One tyrosine, at the end of a target strand, meets more of the starting binder than any other target residue. The target is a peptidyl-prolyl cis-trans isomerase from Candidatus Egerieicola, one of a family of enzymes that flip the peptide bond before proline. The binder is an 81-residue minibinder.

Target sequence: MGEFRVRFFPEVAPLAVENFKQLATSGRYNNTIFFRVINNFMIQGGDTTNTGSGFDSFNGGTFADEFSEQALNLRGALCMANQGTPNTNGCQFYVVQAPQEALVSNIWTQLREKMDRVYPDAIKVLYQTYGGCPWLDFSYTVFGQVYEGMDVVDAIAAVPTNEQDKPDTDVVVQSVTLSTYTAATDPAATSSTASTESAVTPAA

Starting design: MSTREEIIAAFARVIRRLDAFPGLSERERRIFLELLRAVSPDARQIELVGLQFFRIFPGDPESEGVEVVRFRVAPKGERLN

Folding the sequences together gives this model.
């Protein structure tokens, strides 16, 4: 598979960020699996028991939701899974993989009618341009965003799975390593500056 | 909702950040400017659109020093280099 890299949003989801960091640095995510993957939707992992049933946060039990209009389920969002009721965040997380082609044509009507949710037009255009899962907004805490390696996320989402959406061959999280972002160490920023300007401009 | 002064300030902040953002192509910049023009005049929505846009692209200057995480992932029985 490969590597992917996520930046955190501690300003909007400090509890989720701290919980994730503590689970990662204590090694609790090492050798876990993406136990549920659905192509054109998301990849889900972070069950420290590897059963699909582990729910405990780092400190044990659950913690509060941290919803923000500043942190939406756009493609590449890192989000807390929960137990289907408010304030039931624990150890499990998902990464939004859904491309823009996965949005159903009447999604905004469905959100208005079924969830009483109306989005600003610019946000609708962001989802329609870059993809994501707007029906998950304000129901699952968003605490980060993939900034490098979305091709790896796509590859994970596309693996063969059984009837419970579990990969036929385990997709193993070998490590989750914390660091501090700098542009000098971000391959995408370096490659994008040199590569993208040359390649993209002539093709337009 | 928003005063004219608040709207002007929000645009100015987003445009300054856009101009300082080293990783954007000219095409991506034009797409973003079109998104800003489509936003109803609401300072909060202008800031929100800017925030979401800059989070998607690498090299955002405001991301310096932010904590990040690297996932290394392989099929069972395989190792990454």
């Amino acid at each position: 598979m490969g590597e992917f890299r996520v930046r955190f949003f501690p300003e909007v989801a400090p509890l989720a960020v701290e919980n994730f960091k503590q689970l990662a640095t204590s090694g609790r995510y090492n050798n876990t699996i993406f136990f549920r993957v659905i192509n054109n939707f998301m990849i889900q992992g972070g069950d420290t028991t590897n059963t699909g049933s582990g729910f405990d946060s780092f400190n044990g039990g659950t913690f509060a939701d941290e919803f923000s209009e500043q942190a939406l389920n756009l493609r590449g969002a890192l989000c807390m899974a929960n137990q289907g009721t408010p304030n039931t965040n624990g150890c499990q997380f998902y990464v939004v993989q859904a491309p823009q082609e996965a949005l159903v044509s009447n999604i905004w009507t469905q959100l208005r009618e079924k969830m009483d949710r109306v989005y600003p037009d610019a946000i609708k255009v962001l989802y329609q341009t870059y993809g994501g899962c707007p029906w998950l907004d304000f129901s699952y805490t968003v605490f980060g965003q993939v900034y490098e390696g979305m091709d790896v996320v796509d590859a994970i989402a596309a693996v063969p799975t059984n009837e419970q959406d579990k990969p036929d061959t385990d997709v193993v999280v070998q490590s989750v390593t914390l660091s501090t972002y700098t542009a000098a160490t971000d391959p995408a920023a370096t490659s994008s500056t040199a590569s993208t300007e040359s390649a993209v401009t002539p093709a337009a | 909702m928003s005063t004219r002064e608040e709207i002007i300030a929000a645009f100015a902040r987003v445009i300054r950040r856009l101009d300082a953002f080293p990783g954007l192509s000219e095409r991506e910049r034009r797409i973003f400017l079109e998104l800003l023009r489509a936003v109803s005049p609401d300072a909060r929505q202008i800031e929100l659109v800017g925030l979401q846009f800059f989070r998607i692209f690498p090299g955002d200057p405001e991301s310096e020093g932010v904590e990040v995480v690297r996932f290394r992932v392989a099929p069972k029985g395989e190792r990454l280099n």

The tyrosine is Y181. The binder's strand 1 (G65 to P75) runs past it, trading backbone hydrogen bonds with two stretches of target strand, M1 to F8 and V171 to Y181. The binder's helix 3 (R44 to I56) covers a second area: the target loop E69 to L74 and the helix residues I123, L126 and Y130. The structures are modelled, and every verdict on binding is a prediction read from the modelled interface, not a measurement.

Each candidate below carries one edit to the working design, which is the best version so far.

### Candidate 1: Q45->S

Annotation for Q45->S: predicted affinity-neutral. The working design stays as it was. Q45 sits on the binder's helix 3, where its side chain rests against the target's P120. The shorter serine has no steady target contact. The modelled pose also shifts, with the binder's I56 gaining contact with the target's Y147 and Y181, so the small loss at 45 may be offset elsewhere.

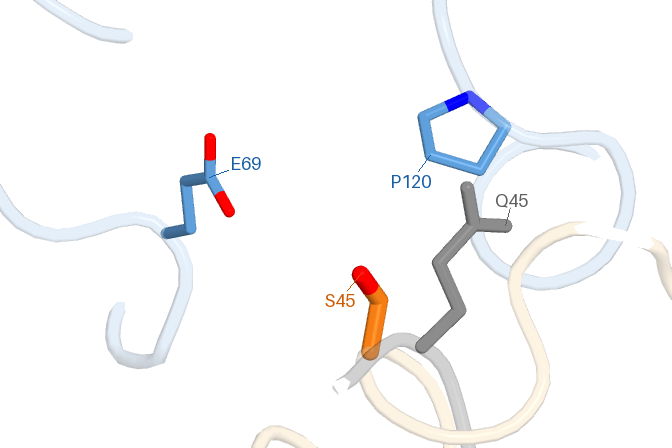
Close-up of the Q45->S edit, with the old side chain in gray, the new one in orange, and the target's E69 and P120 in blue. These views use one predicted model apiece and draw its polar contacts as dashes; the discussion ignores those that don't recur across predictions.

### Candidate 2: L51->F

Introducing L51->F is predicted to leave binding to the target intact, and the working design is unchanged. Binder L51, also on helix 3, lies against the target's Q70, and so does the larger phenylalanine. The binder's R55 loses its salt bridge with the target's E11 in this model. The extra bulk finds no new partner, which probably explains why it brings no gain.

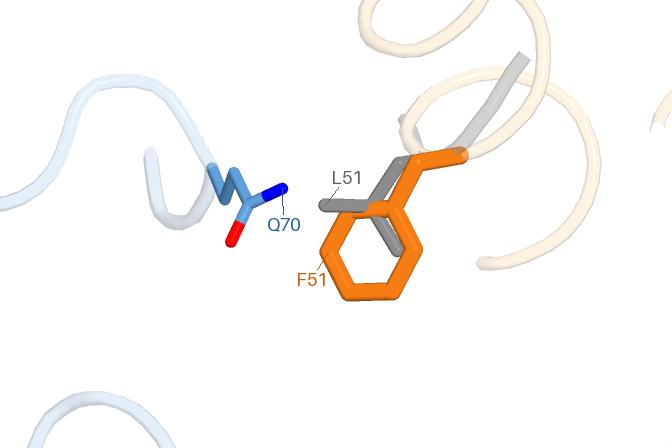
Close-up of the L51->F edit beside the target's Q70.

### Candidate 3: F53->N

Provided F53->N is present, the binder's hold on the target is expected to stay about the same. The edit is not kept. F53 is on the binder's helix 3 and makes only slight contact with the target's Y130; asparagine makes no steady contact at all. Little was at stake here, so swapping a greasy ring for a small polar group probably costs the interface little.

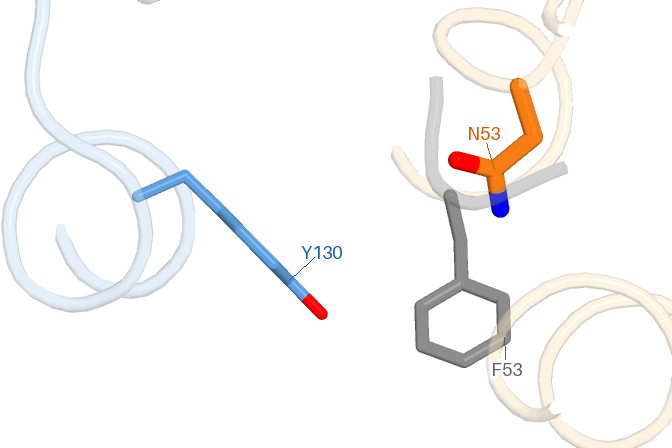
Close-up of the F53->N edit near the target's Y130.

### Candidate 4: R55->I

The R55->I variant is predicted to show binding on par with the working design, which therefore keeps its arginine. R55, near the end of the binder's helix 3, packs against the target's F9 and Q70, pairs with the acid E11, and hydrogen-bonds to the backbone of Q70. Isoleucine gives up the charge and the hydrogen bond, but packs on the target's R7, F9 and Q145. Greasy contact may stand in for the polar contact, though the pose also shifts.

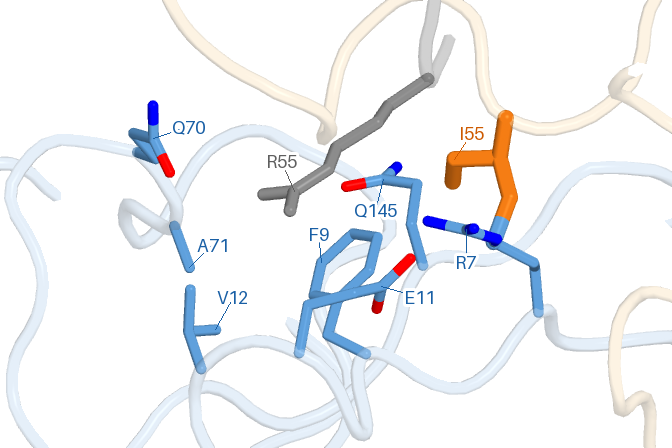
Close-up of the R55->I edit, with the target's R7, F9, E11, V12, Q70, A71 and Q145.

### Candidate 5: R55->L

The R55->L variant looks like neither a better nor a worse binder than the working design, by prediction, and is set aside. Leucine, like isoleucine, loses the salt bridge with the target's E11 and the hydrogen bond to Q70's backbone. It keeps packing on F9 and adds R7. The same trade of polar for greasy contact probably applies.

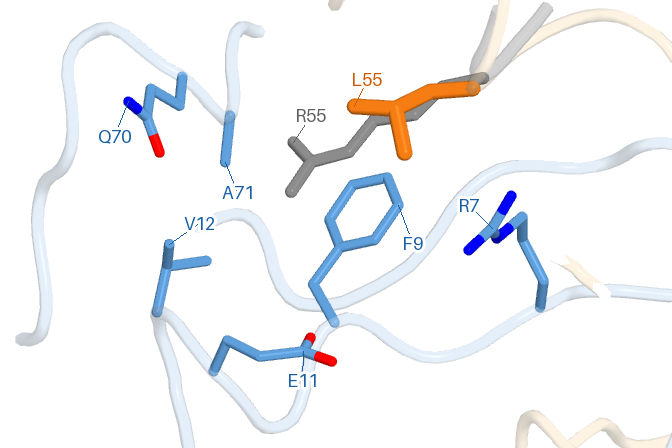
Close-up of the R55->L edit in the starting background, with the target's R7, F9, E11, V12, Q70 and A71.

### Candidate 6: F54->L

According to the prediction, the F54->L variant binds the target no differently from the working design, which remains in place. F54 is on the binder's helix 3, and its side chain only grazes the target's R7. Leucine loses even that. A side chain with so little contact probably has little to lose.

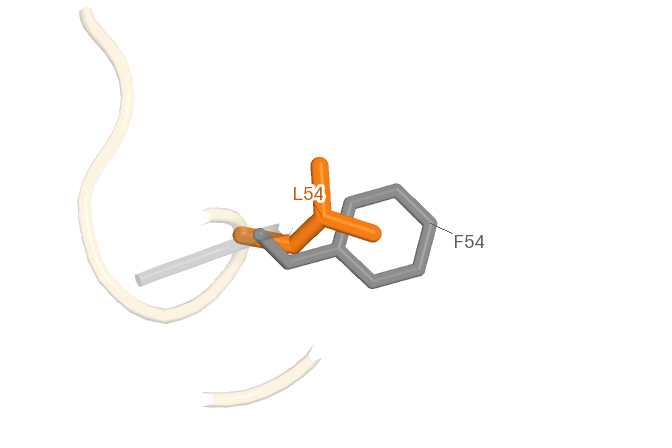
Close-up of the F54->L edit, where no target residue is close enough to be drawn.

### Candidate 7: S25->D

Annotation for S25->D: predicted affinity-neutral. The working design carries on without it. S25 is in a binder loop and has no steady contact with the target, and neither does the aspartate. The new negative charge therefore has no nearby partner to attract or repel, which fits the flat result. A few contacts change elsewhere, including the loss of the salt bridge between the binder's R55 and the target's E11.

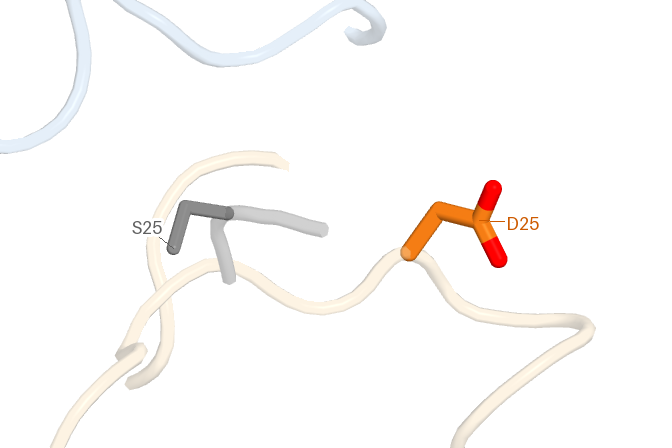
Close-up of the S25->D edit, with the old binder laid onto the new pose and no target residue close enough to be drawn.

### Candidate 8: L51->I

Introducing L51->I is predicted to leave binding to the target intact, with no change to the working design. Isoleucine loses the steady contact that L51 makes with the target's Q70, and no other contact changes. Phenylalanine kept that contact and ranked no differently, so this one contact probably contributes little.

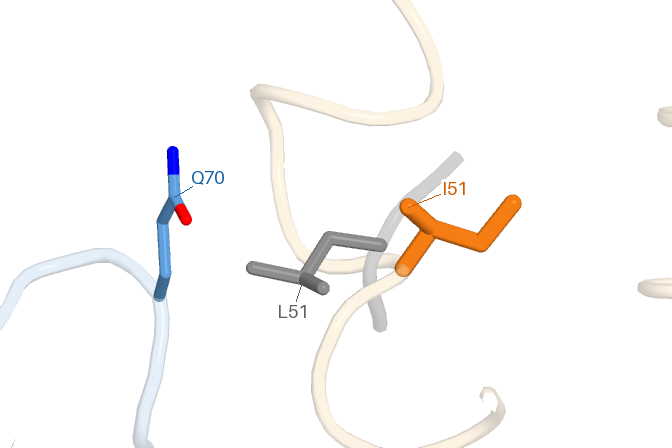
Close-up of the L51->I edit beside the target's Q70.

### Candidate 9: P75->F

Provided P75->F is present, the binder's hold on the target is predicted to tighten by a large margin. The working design now carries F75. Position 75 ends the binder's strand 1, where proline touches only the target's M1. Phenylalanine keeps M1 and also packs on V159, T169 and V171. A large aromatic side chain probably suits this mostly greasy patch better than a small proline ring.

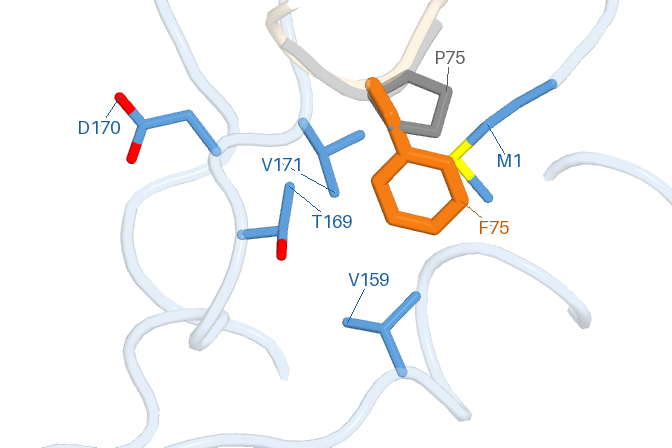
Close-up of the P75->F edit, with the target's M1, V159, T169, D170 and V171.

### Candidate 10: R55->L

The R55->L variant is predicted to show far weaker binding than the working design, which keeps R55. This is the edit from candidate 5, now tried alongside F75. Leucine still packs on the target's R7 and F9, and again loses the salt bridge with E11 and the hydrogen bond to Q70's backbone. Losing polar contacts could weaken the interface, but the same losses looked harmless before. The contacts don't explain the difference.

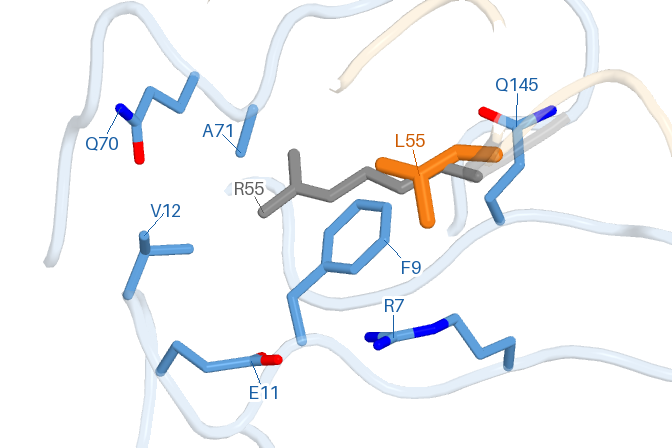
Close-up of the R55->L edit in the F75 background, with the target's R7, F9, E11, V12, Q70, A71 and Q145.

### Candidate 11: Q52->Y

The Q52->Y variant looks like a better binder than the working design, by prediction. The working design now carries both F75 and Y52. Q52 is on the binder's helix 3, where it hydrogen-bonds to the backbone of the target's Q70 and packs on L74 and L126. Tyrosine packs on Q70, L72, L74, I123 and L126, and hydrogen-bonds to the backbone of E69, A71 and L72. A big ring with a polar tip probably suits a site that offers both greasy side chains and open backbone.

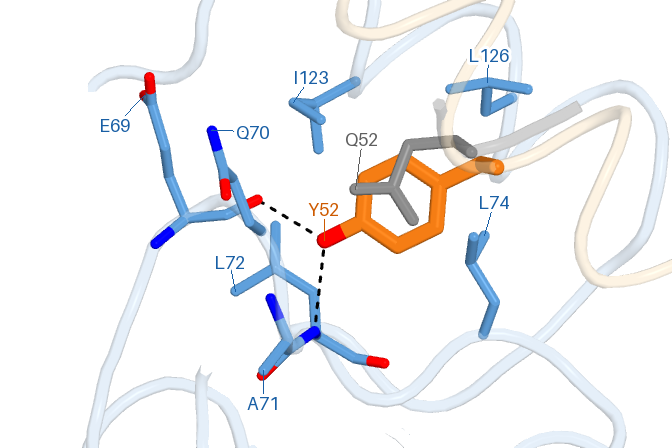
Close-up of the Q52->Y edit, with the target's E69, Q70, A71, L72, L74, I123 and L126.

### Candidate 12: L35->M

According to the prediction, the L35->M variant binds the target no differently from the working design, so L35 stays. L35, on the binder's helix 2, packs on the target's V125 and T129. Methionine keeps both and reaches L126 and Y130 as well. One greasy side chain replaces another of similar size, which probably explains why so little changes.

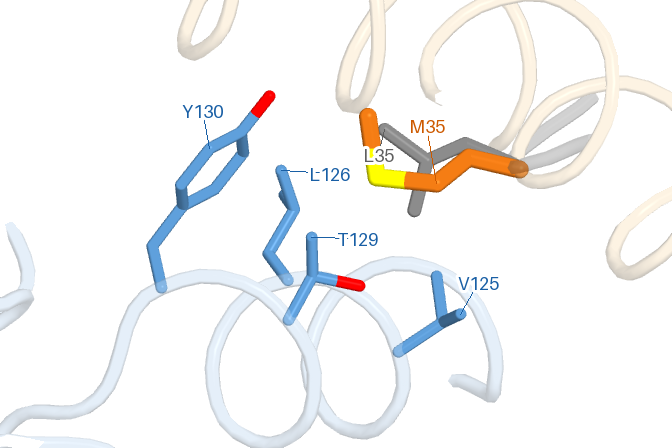
Close-up of the L35->M edit, with the target's V125, L126, T129 and Y130.

### Candidate 13: Y52->S

Annotation for Y52->S: predicted to be strongly affinity-reducing. Y52 stays. Serine loses all of tyrosine's hydrogen bonds to the target's backbone and only grazes E69, L72, L74, I123 and L126. The binder's Q45 also loses its hydrogen bonds to the backbone of D121 and A122. Serine is probably too small to fill the space the ring occupied.

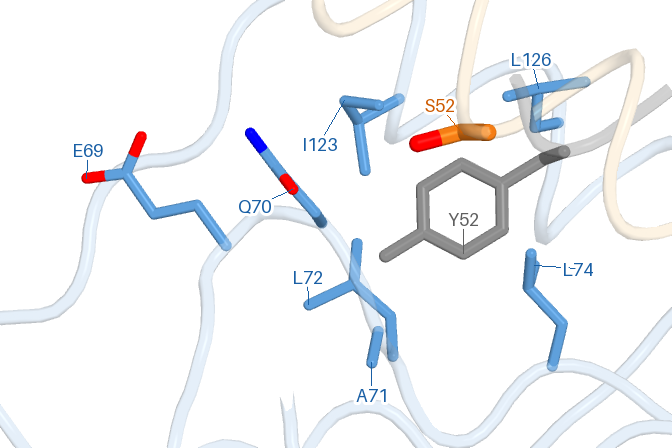
Close-up of the Y52->S edit, with the target's E69, Q70, A71, L72, L74, I123 and L126.

### Candidate 14: P22->G

Introducing P22->G is predicted to lower binding to the target, so the working design keeps its proline. P22 is in a binder loop and only skims the target's S192; glycine has no steady contact. So slight a loss does not account for the drop. Glycine is more flexible than proline, and a looser loop may be part of the reason, but the contacts cannot show it.

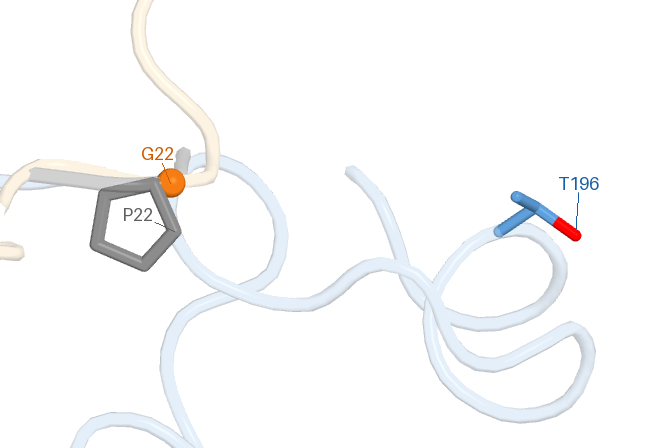
Close-up of the P22->G edit, with the target's T196.

### Candidate 15: E67->D

Provided E67->D is present, the binder's hold on the target is expected to stay as it is, and the edit is not adopted. E67 lies on the binder's strand 1, sharing backbone hydrogen bonds with the target's F8 and forming a salt bridge with K21. Aspartate keeps both, losing only some packing on K21. The preserved negative charge is probably what matters most.

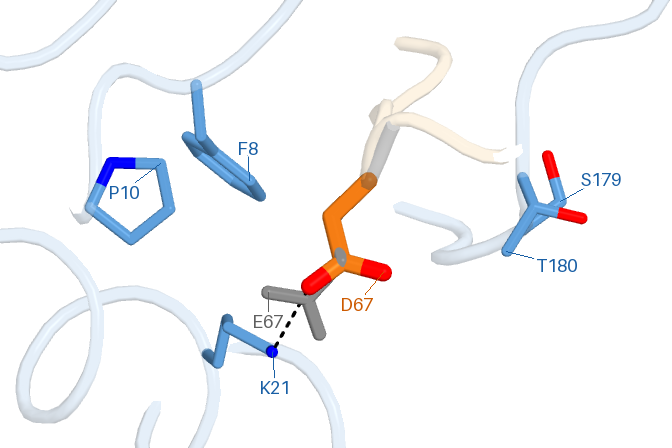
Close-up of the E67->D edit, with the target's F8, P10, K21, S179 and T180.

### Candidate 16: R55->L

The R55->L variant is again predicted to show far weaker binding than the working design, and R55 is kept. The edit now meets both F75 and Y52. Here R55 packs on the target's R7, F9 and Q145 and hydrogen-bonds to Q70's backbone, with no salt bridge to E11. Leucine keeps only R7 and F9. The lost hydrogen bond may contribute, but it was also lost in candidate 5 without apparent harm, so the explanation is incomplete.

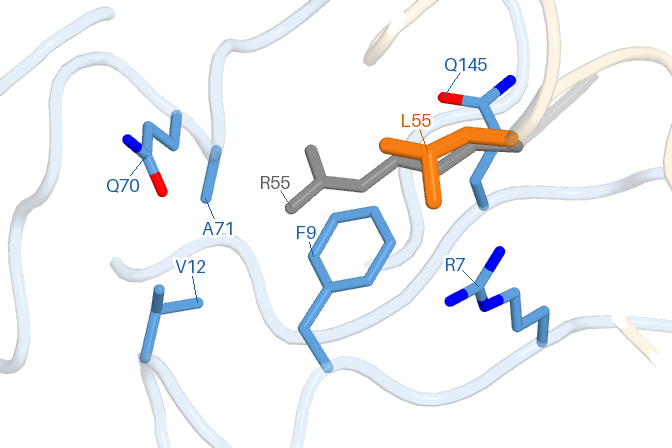
Close-up of the R55->L edit in the F75 and Y52 background, with the target's R7, F9, V12, Q70, A71 and Q145.

### Candidate 17: Y52->H

The Y52->H variant looks like a worse binder than the working design, by prediction, and tyrosine stays. Histidine still packs on the target's Q70, L72, L74 and L126 and hydrogen-bonds to E69's backbone. It loses the packing on I123 and the hydrogen bonds to the backbone of A71 and L72. Its ring is smaller and more polar, so it probably fills this greasy site less well.

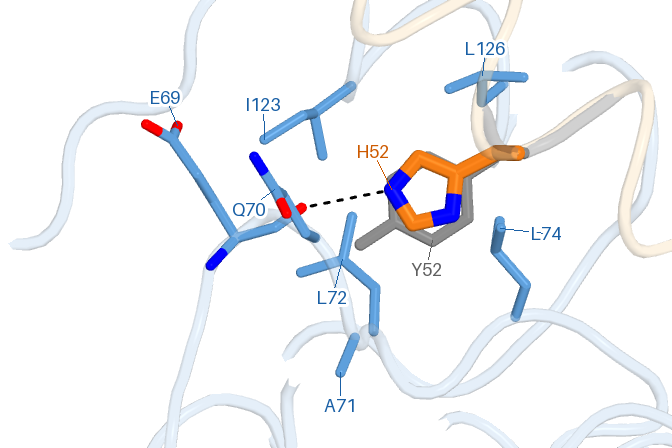
Close-up of the Y52->H edit, with the target's E69, Q70, A71, L72, L74, I123 and L126.

### What this target wants from a binder

The best design overall is the starting design with two edits, Q52->Y and P75->F, and it is predicted to bind far better than the start.

Final design: MSTREEIIAAFARVIRRLDAFPGLSERERRIFLELLRAVSPDARQIELVGLYFFRIFPGDPESEGVEVVRFRVAFKGERLN

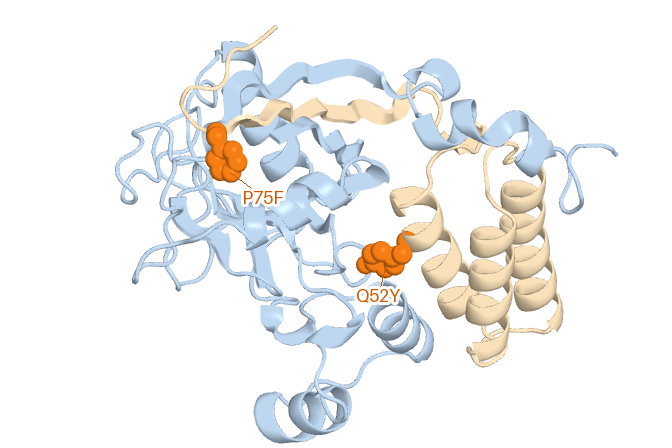
The whole final complex, with the target in pale blue, the binder in pale orange, and the side chains that differ from the start as orange spheres.

The predictions favor a large aromatic side chain at binder position 75, against the target's M1, V159, T169 and V171. They also favor tyrosine at 52, where a ring can cover L72, L74, I123 and L126 while its polar end meets the loop backbone. Glutamine, histidine and serine all rank lower there, with serine far behind.

Between these two positions, the binder's strand 1 holds the edges of the target's strands through backbone hydrogen bonds, with V69 and F71 packed on F20 and V176. That core was not tested by edits. At 67, an acid facing K21 seems to be enough, whether glutamate or aspartate.

Arginine is the safer choice at 55: leucine looks harmless in the starting design but costly once F75 is present, for reasons the contacts leave open. Glycine at 22 is best avoided, though its predicted cost is equally unexplained. Positions 25, 35, 45, 51, 53 and 54 tolerated the edits tried, but each was tested in only one background, and position 55 shows that such tolerance can change.